The target is the bacterial UPF0213 protein EZJ58_4685.

Target sequence: MSTSWYLYLIRTGDGILYTGITTDVTRRLRQHERGVGAKALRGRGPLTLVFHCPAGDRSNALQWEYRIKQLTHGQKEQLVSAPVSALEDMWSSVFPRRA

Starting antibody Fv, numbered sequentially along each chain: VH: QVQLVQSGAEVKKPGSSVKVSCKASGGSYYNFTIGWVRQAPGQGLEWVGSVDVQSGTANYARKFQGRVTITADKSSNIAYMELTSLRFEDTAVYYCARIRVLYTVKNLGDLGLILLVWGQGTTVTVSS VL: QSALTQPPSASGSPGQSVTISCTGTYNNIGRYNFVSWYQQHAGKVPKLMIFEVKYRPSGVPDRFSGSKSGNTASLTVSGLQAEDEADYYCSSSGEDPGILVFGGGTKLTVL

Structure prediction before any mutation:
């Protein structure tokens, strides 16, 4: 049985949206809170988990993380505010026309 | 896009119970919390409780503890709120809502709740 | 019991700005950024207007803005229009885990 991965977004105290992936959201958030997680989050508290969803296996999670990191801040805010159930629905909502 | 469709109006006698359903369409309940809010005639909004669809864990406002049960059926995309020992003051419109949960990273127990999508409401009238 | 206090009514003329307050405690407003605002037209379902104190969902006009100072959150409606006439409710975390509290609501009248 393959390990399940999750994609998540954290809002920093100064309003930035950080994108990450993990197999254990609770453990990863504690690492960020303790300052032993992502360097980009250090000193930018308080940190709020504003979104998470299943992202499948490691390969799929990495692909989704890459795609989300390419979004503008405004596009990330659309994901956080949108009433969607899966990342594909959110992706289509953010990019309604596809080549 | 997710839409929430609730069951129809109910007229109930005091002491009986009511079970209101809330069906999600255009999506699934995975990674959702479904909450319930009521509004008595001419009154404001009042929180009833919620259920995490994935785990089945529910939280109830103290006022309703012991009288309310909130459940979800993942396979049918339906959430339910059952209220027992009905009283005249339970007369209200009952709304379901899809909730995005916010967690502080520091505590993970301090929860923000955002009611993103609301159902149309179900009128429950308690009358003798 | 509501732990959040809103004025029962507010009013303004078209084109003006109106601010609706929502006052609570450190634990339910001041400490975290979990304030939301909901608009409810008469006979209609509520609609999310503001989340996390100041962010607008897609489709909400930018004349709706939110802020917080200390234990008081505020909703400001600028460029007031007739369709803004509605009841407005703030919400935030309750003191119990996973529990939401609402303000008592403010009836906004457009004169």
């Amino acid at each position: 049985m393959s390990t399940s991965w999750y994609l998540y977004l954290i809002r920093t105290g100064d309003g930035i949206l950080y994108t990450g992936i993990t197999t254990d959201v609770t453990r990863r958030l504690r690492q960020h809170e303790r300052g032993v997680g992502a360097k980009a989050l250090r000193g930018r508290g308080p940190l709020t988990l504003v979104f998470h969803c299943p992202a499948g296996d490691r390969s799929n999670a990495l692909q989704w993380e890459y795609r989300i990191k390419q979004l503008t801040h405004g596009q990330k805010e659309q994901l956080v505010s949108a009433p969607v159930s899966a990342l594909e629905d959110m992706w289509s909502s953010v990019f309604p026309r596809r080549a | 896009q997710v839409q929430l469709v609730q069951s129809g109006a109910e007229v109930k006698k005091p002491g009986s119970s009511v079970k209101v359903s809330c069906k999600a369409s255009g999506g699934s309940y995975y990674n959702f919390t479904i909450g319930w809010v009521r509004q008595a005639p001419g009154q404001g909004l009042e929180w009833v409780g919620s259920v995490d669809v994935q785990s089945g864990t529910a939280n109830y406002a103290r006022k309703f503890q012991g009288r309310v049960t909130i459940t979800a059926d993942k396979s049918s995309n339906i959430a339910y709120m059952e209220l027992t020992s009905l009283r005249f003051e339970d007369t209200a419109v009952y709304y379901c809502a899809r909730i995005r949960v916010l967690y502080t990273v520091k505590n993970l127990g301090d929860l923000g709740l955002i009611l993103l999508v609301w159902g149309q409401g179900t009128t429950v009238t308690v009358s003798s | 019991q509501s732990a959040l206090t809103q004025p029962p009514s507010a009013s303004g003329s078209p084109g003006q700005s109106v601010t609706i307050s929502c006052t609570g405690t450190y634990n339910n407003i001041g400490r975290y950024n979990f304030v939301s605002w909901y608009q409810q037209h008469a006979g209609k379902v509520p609609k999310l207007m503001i989340f996390e104190v100041k962010y607008r969902p897609s489709g909400v006009p930018d004349r709706f803005s939110g802020s917080k100072s200390g234990n008081t959150a505020s909703l400001t409606v600028s460029g007031l229009q007739a369709e803004d006439e509605a009841d407005y409710y703030c919400s935030s975390s309750g003191e119990d885990p996973g529990i939401l509290v609402f303000g008592g609501g403010t009836k906004l009248t457009v004169l």

All structures and binding effects here are computed rather than measured, and may be mistaken.

## Heavy 29 and 32

What does mutating heavy Tyr29 to Arg and heavy Phe32 to Tyr do to binding?

It is predicted to strengthen binding, and this variant becomes the parent sequence. Neither new CDR-H1 side chain keeps a steady contact, although Phe32 used to graze target Ser85. Instead, heavy Ser28 gains a backbone hydrogen bond to target Asp89, heavy Arg98 bonds to target Ser85, and heavy Arg100 trades its bond to the backbone of target Leu79 for one to Val84. The benefit may therefore be indirect, through how the loops settle.

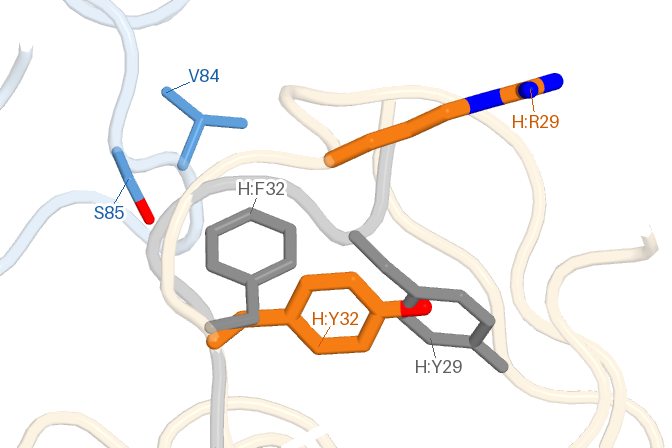
Heavy Phe32 to Tyr and Tyr29 to Arg near target Val84 and Ser85, with old side chains gray, new ones orange and target residues blue. These views use one predicted model apiece and draw its polar contacts as dashes; some don't hold up in repeat predictions, and the text doesn't count them.

## Heavy 105 and 116

Does the variant with heavy Val105 to Asn and heavy Leu116 to Met bind more tightly than the parent sequence?

No, predicted binding is weaker. In CDR-H3, Val105 nestles among target Leu29, Glu33, Leu47 and Thr48 and forms a backbone hydrogen bond with Leu47. Asn only brushes Leu29 and Glu33, plausibly because a polar amide suits this largely greasy patch poorly. Met116 also gives up leucine's contact with target Pro83, and the whole pose shifts.

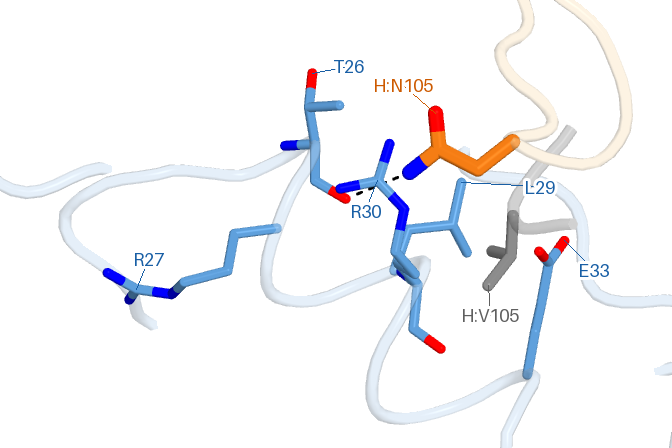
Heavy Val105 to Asn near target Leu29 and Glu33, with the old binder laid onto the new pose.

## Heavy 30 and 106, light 58

How should heavy Tyr30 to Met, heavy Lys106 to Tyr and light Ser58 to His affect complex formation?

It is predicted to be strongly disfavoured. Met30 loses tyrosine's contact with target Pro54 and its backbone bond to Ser85. Tyr106 still meets target Glu33 and adds Pro46, but removes a positive charge beside that acid. Light His58 gains a hydrogen bond to target Gln78, yet the new contacts evidently do not compensate.

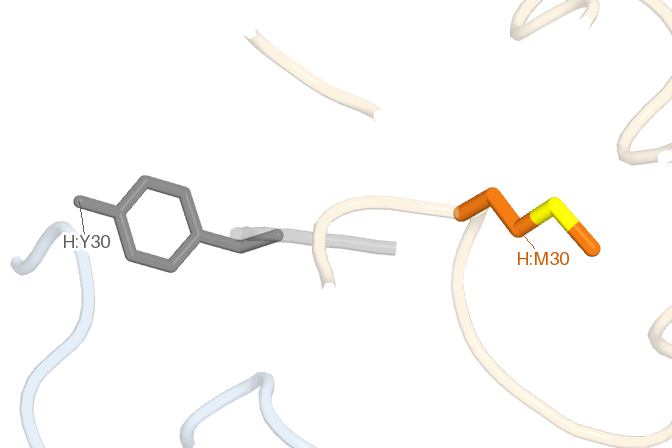
Heavy Tyr30 to Met, with the old binder laid onto the new pose and no target residue close enough to draw.

## Heavy 31, light 55

Do heavy Asn31 to Arg and light Tyr55 to Thr do anything to binding at all?

Yes, they weaken predicted binding greatly, leaving no reliable model of the complex. In the parent sequence, Asn31 only skims target His52 and Ser85, while Tyr55 in CDR-L2 hydrogen-bonds to target Arg11 and lies against both Arg11 and Glu77. Threonine is probably too short to replace that ring, though the bulky Arg31 could also interfere.

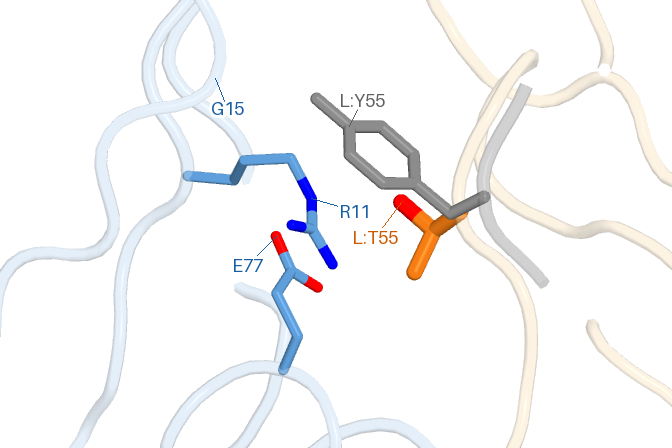
Light Tyr55 to Thr near target Arg11, Gly15 and Glu77.

## Heavy 100, 101 and 103

Do heavy Arg100 to Thr, Val101 to Ala and Tyr103 to Leu weaken or strengthen the grip on the target?

They are expected to weaken it severely, and the antibody cannot be placed with confidence. Arg100 normally hydrogen-bonds to the backbone of target Val80, Ala82 and Val84, a span threonine cannot cover. Tyr103 rests on target Leu49 and pairs with its backbone, whereas Val101 hardly reaches it. Losing the arginine is a likely cause, but the three changes cannot be separated.

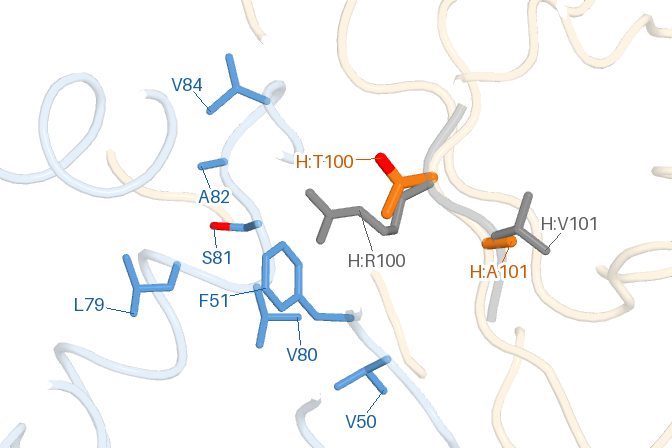
Heavy Arg100 to Thr and Val101 to Ala, laid onto the earlier pose near target Val80, Ala82 and Val84.

## Heavy 27 and 116

Is the variant with heavy Gly27 to Thr and heavy Leu116 to His predicted to strengthen or weaken binding?

It is predicted to weaken it. Both residues gain hydrogen bonds, Thr27 to target Glu88 and His116 to the backbone of target Ser81. However, position 116 lets go of target Pro83, as does heavy Val2, and heavy Ser28 loses target Ala86 and Asp89. The new polar bonds may not repay these losses.

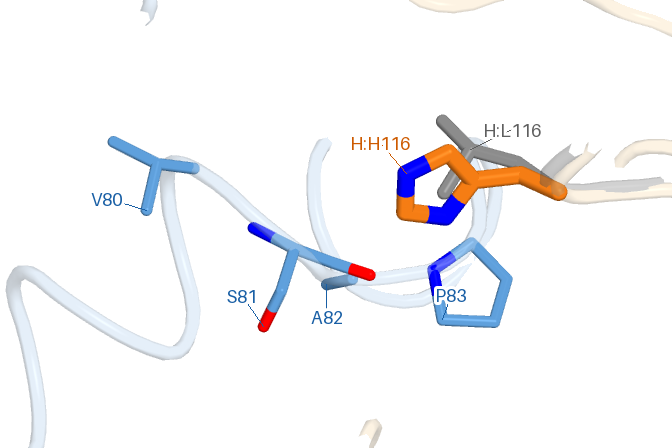
Heavy Leu116 to His beside target Ser81, Ala82 and Pro83.

## Heavy 30, 102 and 104

What do heavy Tyr30 to Lys, Leu102 to Met and Thr104 to Val do to binding?

They strengthen predicted binding, and all three enter the parent sequence. Met102 sits against target Val50 as leucine did, and Val104, like threonine, only grazes target Leu47. Light Phe34 newly reaches target Thr48, while Lys30 gives up tyrosine's contacts. Flexible methionine and nonpolar valine may fit this hydrophobic strand better, though neither is tested alone here.

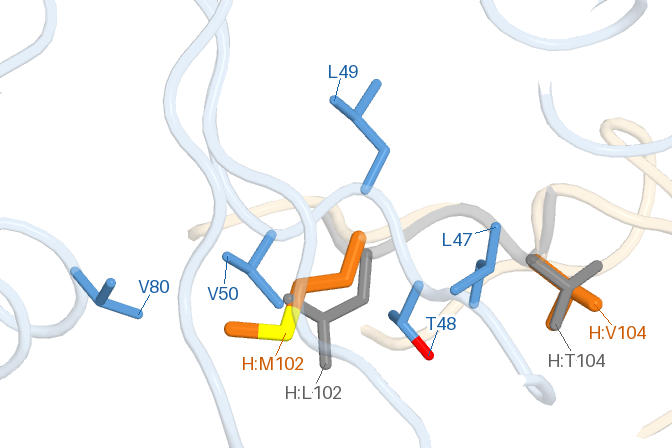
Heavy Leu102 to Met and Thr104 to Val along target Leu47 to Val50.

## Heavy 104 and 106, light 34

With heavy Val104 to Ile, heavy Lys106 to Arg and light Phe34 to Ile, does the antibody bind more tightly?

No, predicted binding is far weaker, with no dependable pose. The heavy mutations keep their chemistry but add bulk near target Leu47 and Glu33, and the light mutation removes the CDR-L1 ring that touches target Thr48. Crowding or the missing ring could each be responsible.

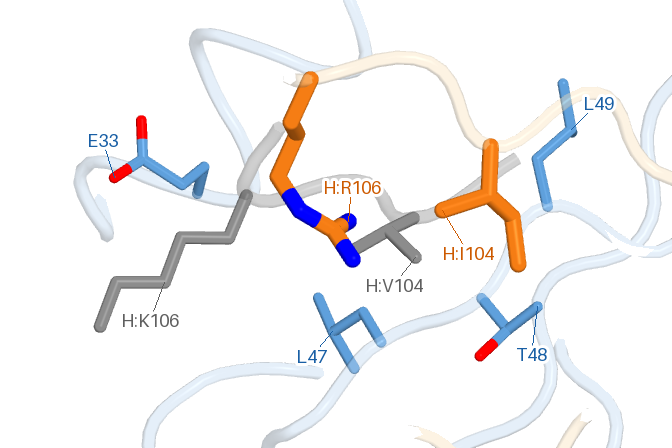
Heavy Val104 to Ile and Lys106 to Arg, laid onto the earlier pose near target Glu33 and Leu47 to Leu49.

## Heavy 29, light 51 and 52

What is the outlook for complex formation with heavy Arg29 to Gly, light Phe51 to Trp and light Glu52 to Gly?

It is predicted to be heavily disfavoured, and no convincing arrangement emerges. Arg29 has no steady contact to lose, but Glu52 forms a salt bridge with target Arg11, which glycine cannot do. The framework residue Phe51 leans on target Val80 and Ser81, where tryptophan may be too large.

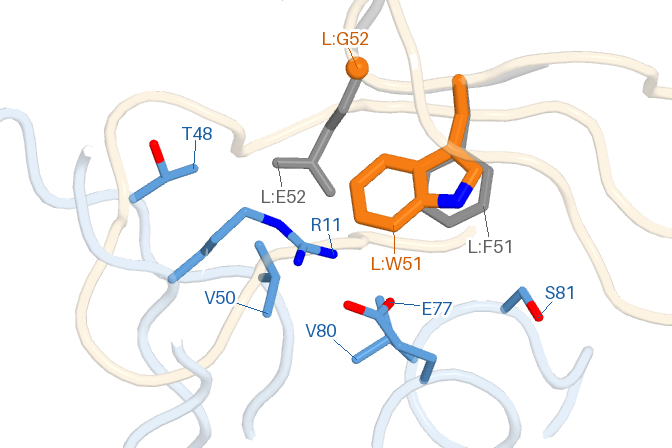
Light Phe51 to Trp and Glu52 to Gly, laid onto the earlier pose near target Arg11, Val80 and Ser81.

## Heavy 31, 98 and 102

Do heavy Asn31 to Thr, Arg98 to Asp and Met102 to Val have any effect on binding?

Yes, they are predicted to weaken it sharply. Arg98 contacts target Pro83 and Val84 and bonds to the Pro83 backbone, whereas Asp barely reaches Pro83, and its negative charge may sit badly near backbone carbonyls. Val102 keeps target Val50 and adds Thr48, which light Phe34 now loses. Thr31 remains marginal, like asparagine.

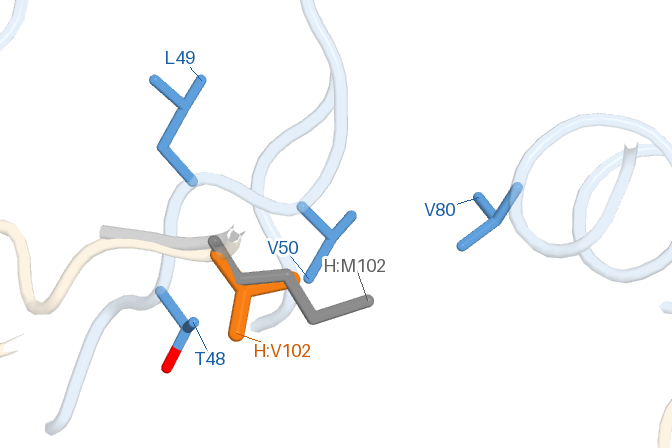
Heavy Met102 to Val near target Thr48, Val50 and Val80.

## Heavy 30 and 98

Would heavy Lys30 to Tyr and heavy Arg98 to Ser loosen or tighten the grip?

They tighten the modelled grip, and both are carried into the parent sequence. The restored Tyr30 makes a backbone hydrogen bond to target Ser85 and touches Ala86, where lysine held nothing steadily. Ser98 surrenders arginine's bond and only brushes target Pro83. Arginine is thus dispensable here, which suggests that its loss alone does not explain the aspartate variant.

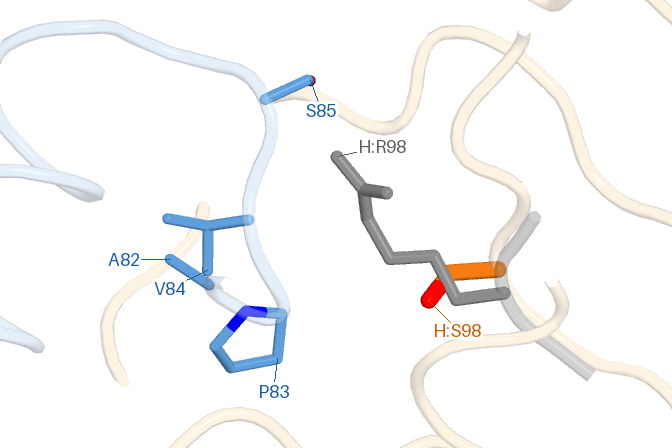
Heavy Arg98 to Ser beside target Ala82 to Ser85.

## Heavy 102, light 32

Is binding predicted to be stronger or weaker with heavy Met102 to Leu and light Tyr32 to His?

It is predicted to be weaker. Leu102 still meets target Val50, and light position 32 has no steady contact with either side chain. Light Phe34, however, loses target Thr48. That contact appeared alongside methionine and also vanished with valine, so Met102 may help the neighbouring light-chain loop seat itself.

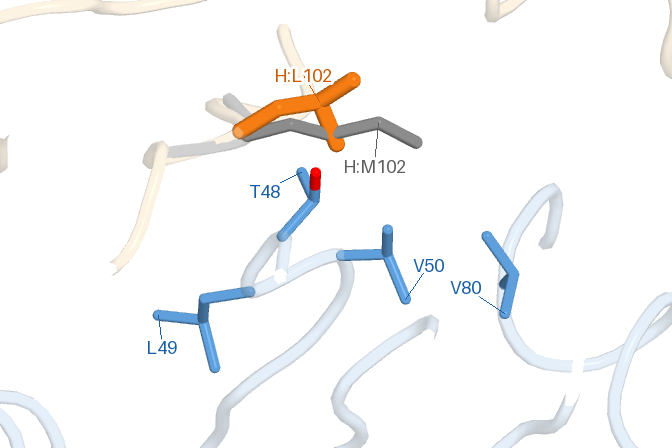
Heavy Met102 to Leu near target Thr48, Val50 and Val80.

## Heavy 32 and 103, light 55

What happens to binding with heavy Tyr32 to Trp, heavy Tyr103 to Leu and light Tyr55 to Trp?

Predicted binding weakens a great deal. Heavy Trp32 loses the contacts that tyrosine by now makes with target Pro54 and Ser85. Leu103 keeps its backbone pairing with target Leu49 but misses His52. Light Trp55 retains target Arg11 and Glu77 and adds His73, but loses the hydrogen bond to Arg11. Each tyrosine seems to offer something its replacement lacks.

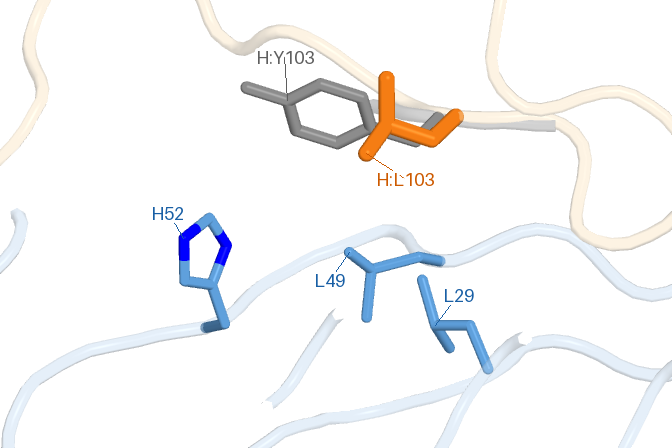
Heavy Tyr103 to Leu near target Leu29, Leu49 and His52.

## Heavy 101 and 109

Does the variant with heavy Val101 to Ile and heavy Gly109 to Asp bind more tightly than the parent sequence?

No, predicted binding is essentially unchanged, and the parent sequence stays. Ile101 skims target Leu49 just as valine does, and position 109 makes no steady contact either way. These CDR-H3 sites appear to have room for an extra carbon or a charge.

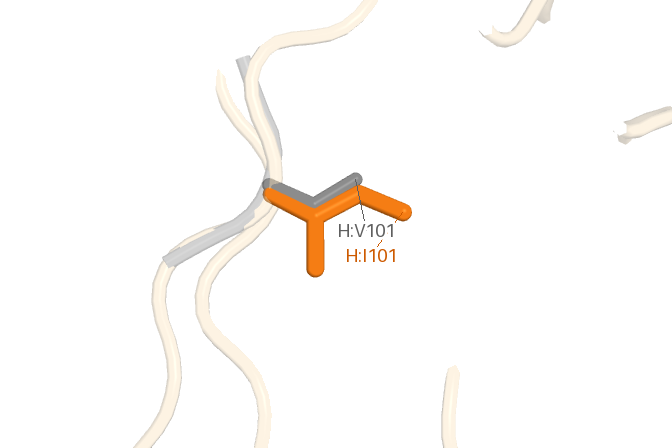
Heavy Val101 to Ile, with no target residue close enough to draw.

## Heavy 29 and 116

How are heavy Arg29 to Pro and heavy Leu116 to His expected to affect complex formation?

It is predicted to be strongly disfavoured. His116 again bonds to the backbone of target Ser81, this time keeping Pro83, and Pro29 loses only a glancing contact with target Asp89. Elsewhere, heavy Tyr30, heavy Lys106 and light Phe51 release target Ala86, Glu33 and Val80, respectively. Proline may distort CDR-H1, or polar histidine may be a poor substitute for leucine.

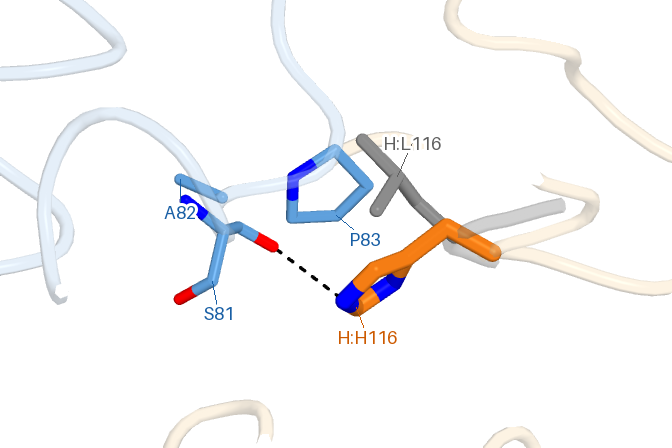
Heavy Leu116 to His next to target Ser81, Ala82 and Pro83.

## Heavy 109, light 32

Do heavy Gly109 to Asp and light Tyr32 to His do anything to binding?

Not really; the pair is predicted to be neutral and is not kept. Neither position holds the target steadily, before or after. Since light His32 is tolerated here, the earlier decline with it probably came from heavy Met102 to Leu.

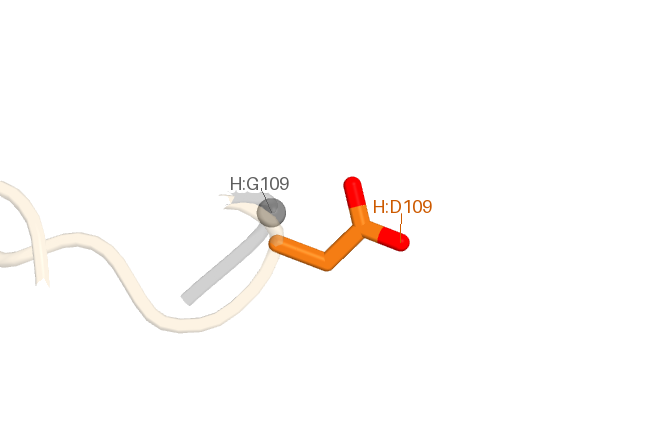
Heavy Gly109 to Asp, with no target residue near enough to show.

## Heavy 101, light 28

Do heavy Val101 to Ile and light Asn28 to Asp weaken or strengthen the grip?

Neither; the computed grip is much the same, so the parent sequence stands. Ile101 again only grazes target Leu49. Light position 28 in CDR-L1 has no lasting contact, so its new charge presumably finds little to attract or repel.

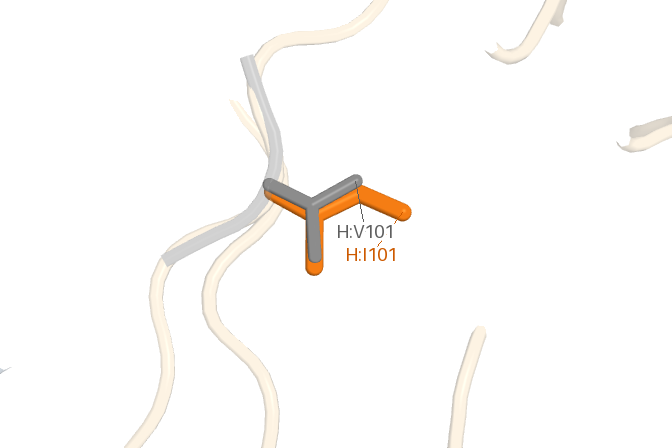
Heavy Val101 to Ile, shown without any target residue in range.

## Heavy 109, light 93

Is the variant with heavy Gly109 to Asp and light Ser93 to Ala predicted to strengthen or weaken binding?

Neither; predicted binding stays about the same, and the variant is not adopted. Asp109 and the CDR-L3 residue Ala93 make no steady contact, like the residues they replace. Heavy Tyr30 loses its backbone bond to target Ser85 at no evident cost.

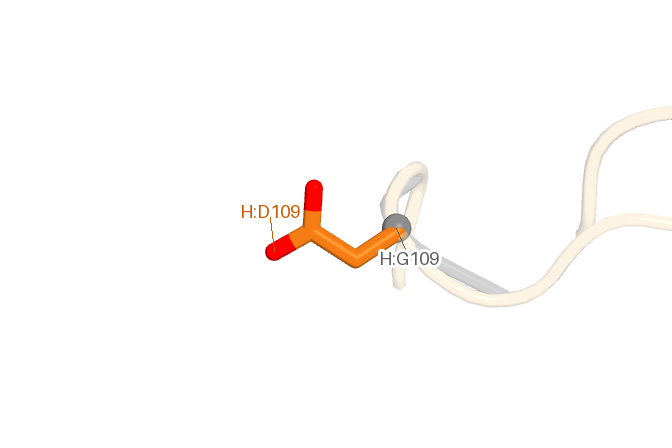
Heavy Gly109 to Asp, with no target residue within drawing distance.

## The overall best design

The best design carries heavy Tyr29 to Arg, Phe32 to Tyr, Arg98 to Ser, Leu102 to Met and Thr104 to Val, with the light chain unchanged. It is predicted to bind far better than the starting antibody, through a confidently modelled interface.

Final sequence: VH: QVQLVQSGAEVKKPGSSVKVSCKASGGSRYNYTIGWVRQAPGQGLEWVGSVDVQSGTANYARKFQGRVTITADKSSNIAYMELTSLRFEDTAVYYCASIRVMYVVKNLGDLGLILLVWGQGTTVTVSS VL: QSALTQPPSASGSPGQSVTISCTGTYNNIGRYNFVSWYQQHAGKVPKLMIFEVKYRPSGVPDRFSGSKSGNTASLTVSGLQAEDEADYYCSSSGEDPGILVFGGGTKLTVL

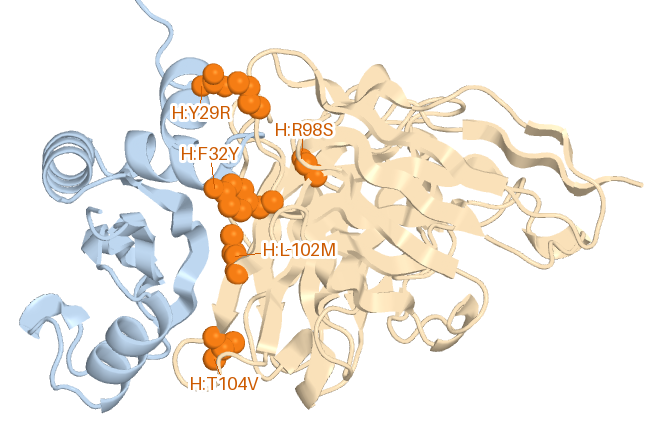
The whole final complex, with the target pale blue, the binder pale orange and side chains that differ from the start as orange spheres.

## What the target wants

Because mutations come in groups, these preferences are inferences. The predictions favour a CDR-H3 that pairs backbone to backbone with target Leu47 and Leu49. Along it, they favour flexible, nonpolar heavy Met102 against target Val50, aromatic Tyr103 reaching His52, compact Val105 between Leu29 and Leu47, and Lys106 beside Glu33.

Around target Val80 to Ala86, they favour heavy Arg100 donating hydrogen bonds to the backbone, hydrophobic Leu116 on Pro83, and tyrosines at heavy 30 and 32. Small, neutral serine is enough at heavy 98. On the light chain, they favour acidic Glu52 and hydrogen-bonding Tyr55 at target Arg11, with phenylalanine at 34 and 51 against target Thr48 and Val80.

The changes to avoid are polar residues at heavy 105 or 116, an acid at heavy 98, and the removal of heavy Arg100, heavy Tyr103 or the light-chain partners of target Arg11. An added hydrogen bond is no guarantee of better predicted binding, and the modest changes tried at heavy 109 and light 28, 32 and 93, away from the target, appear to make little difference.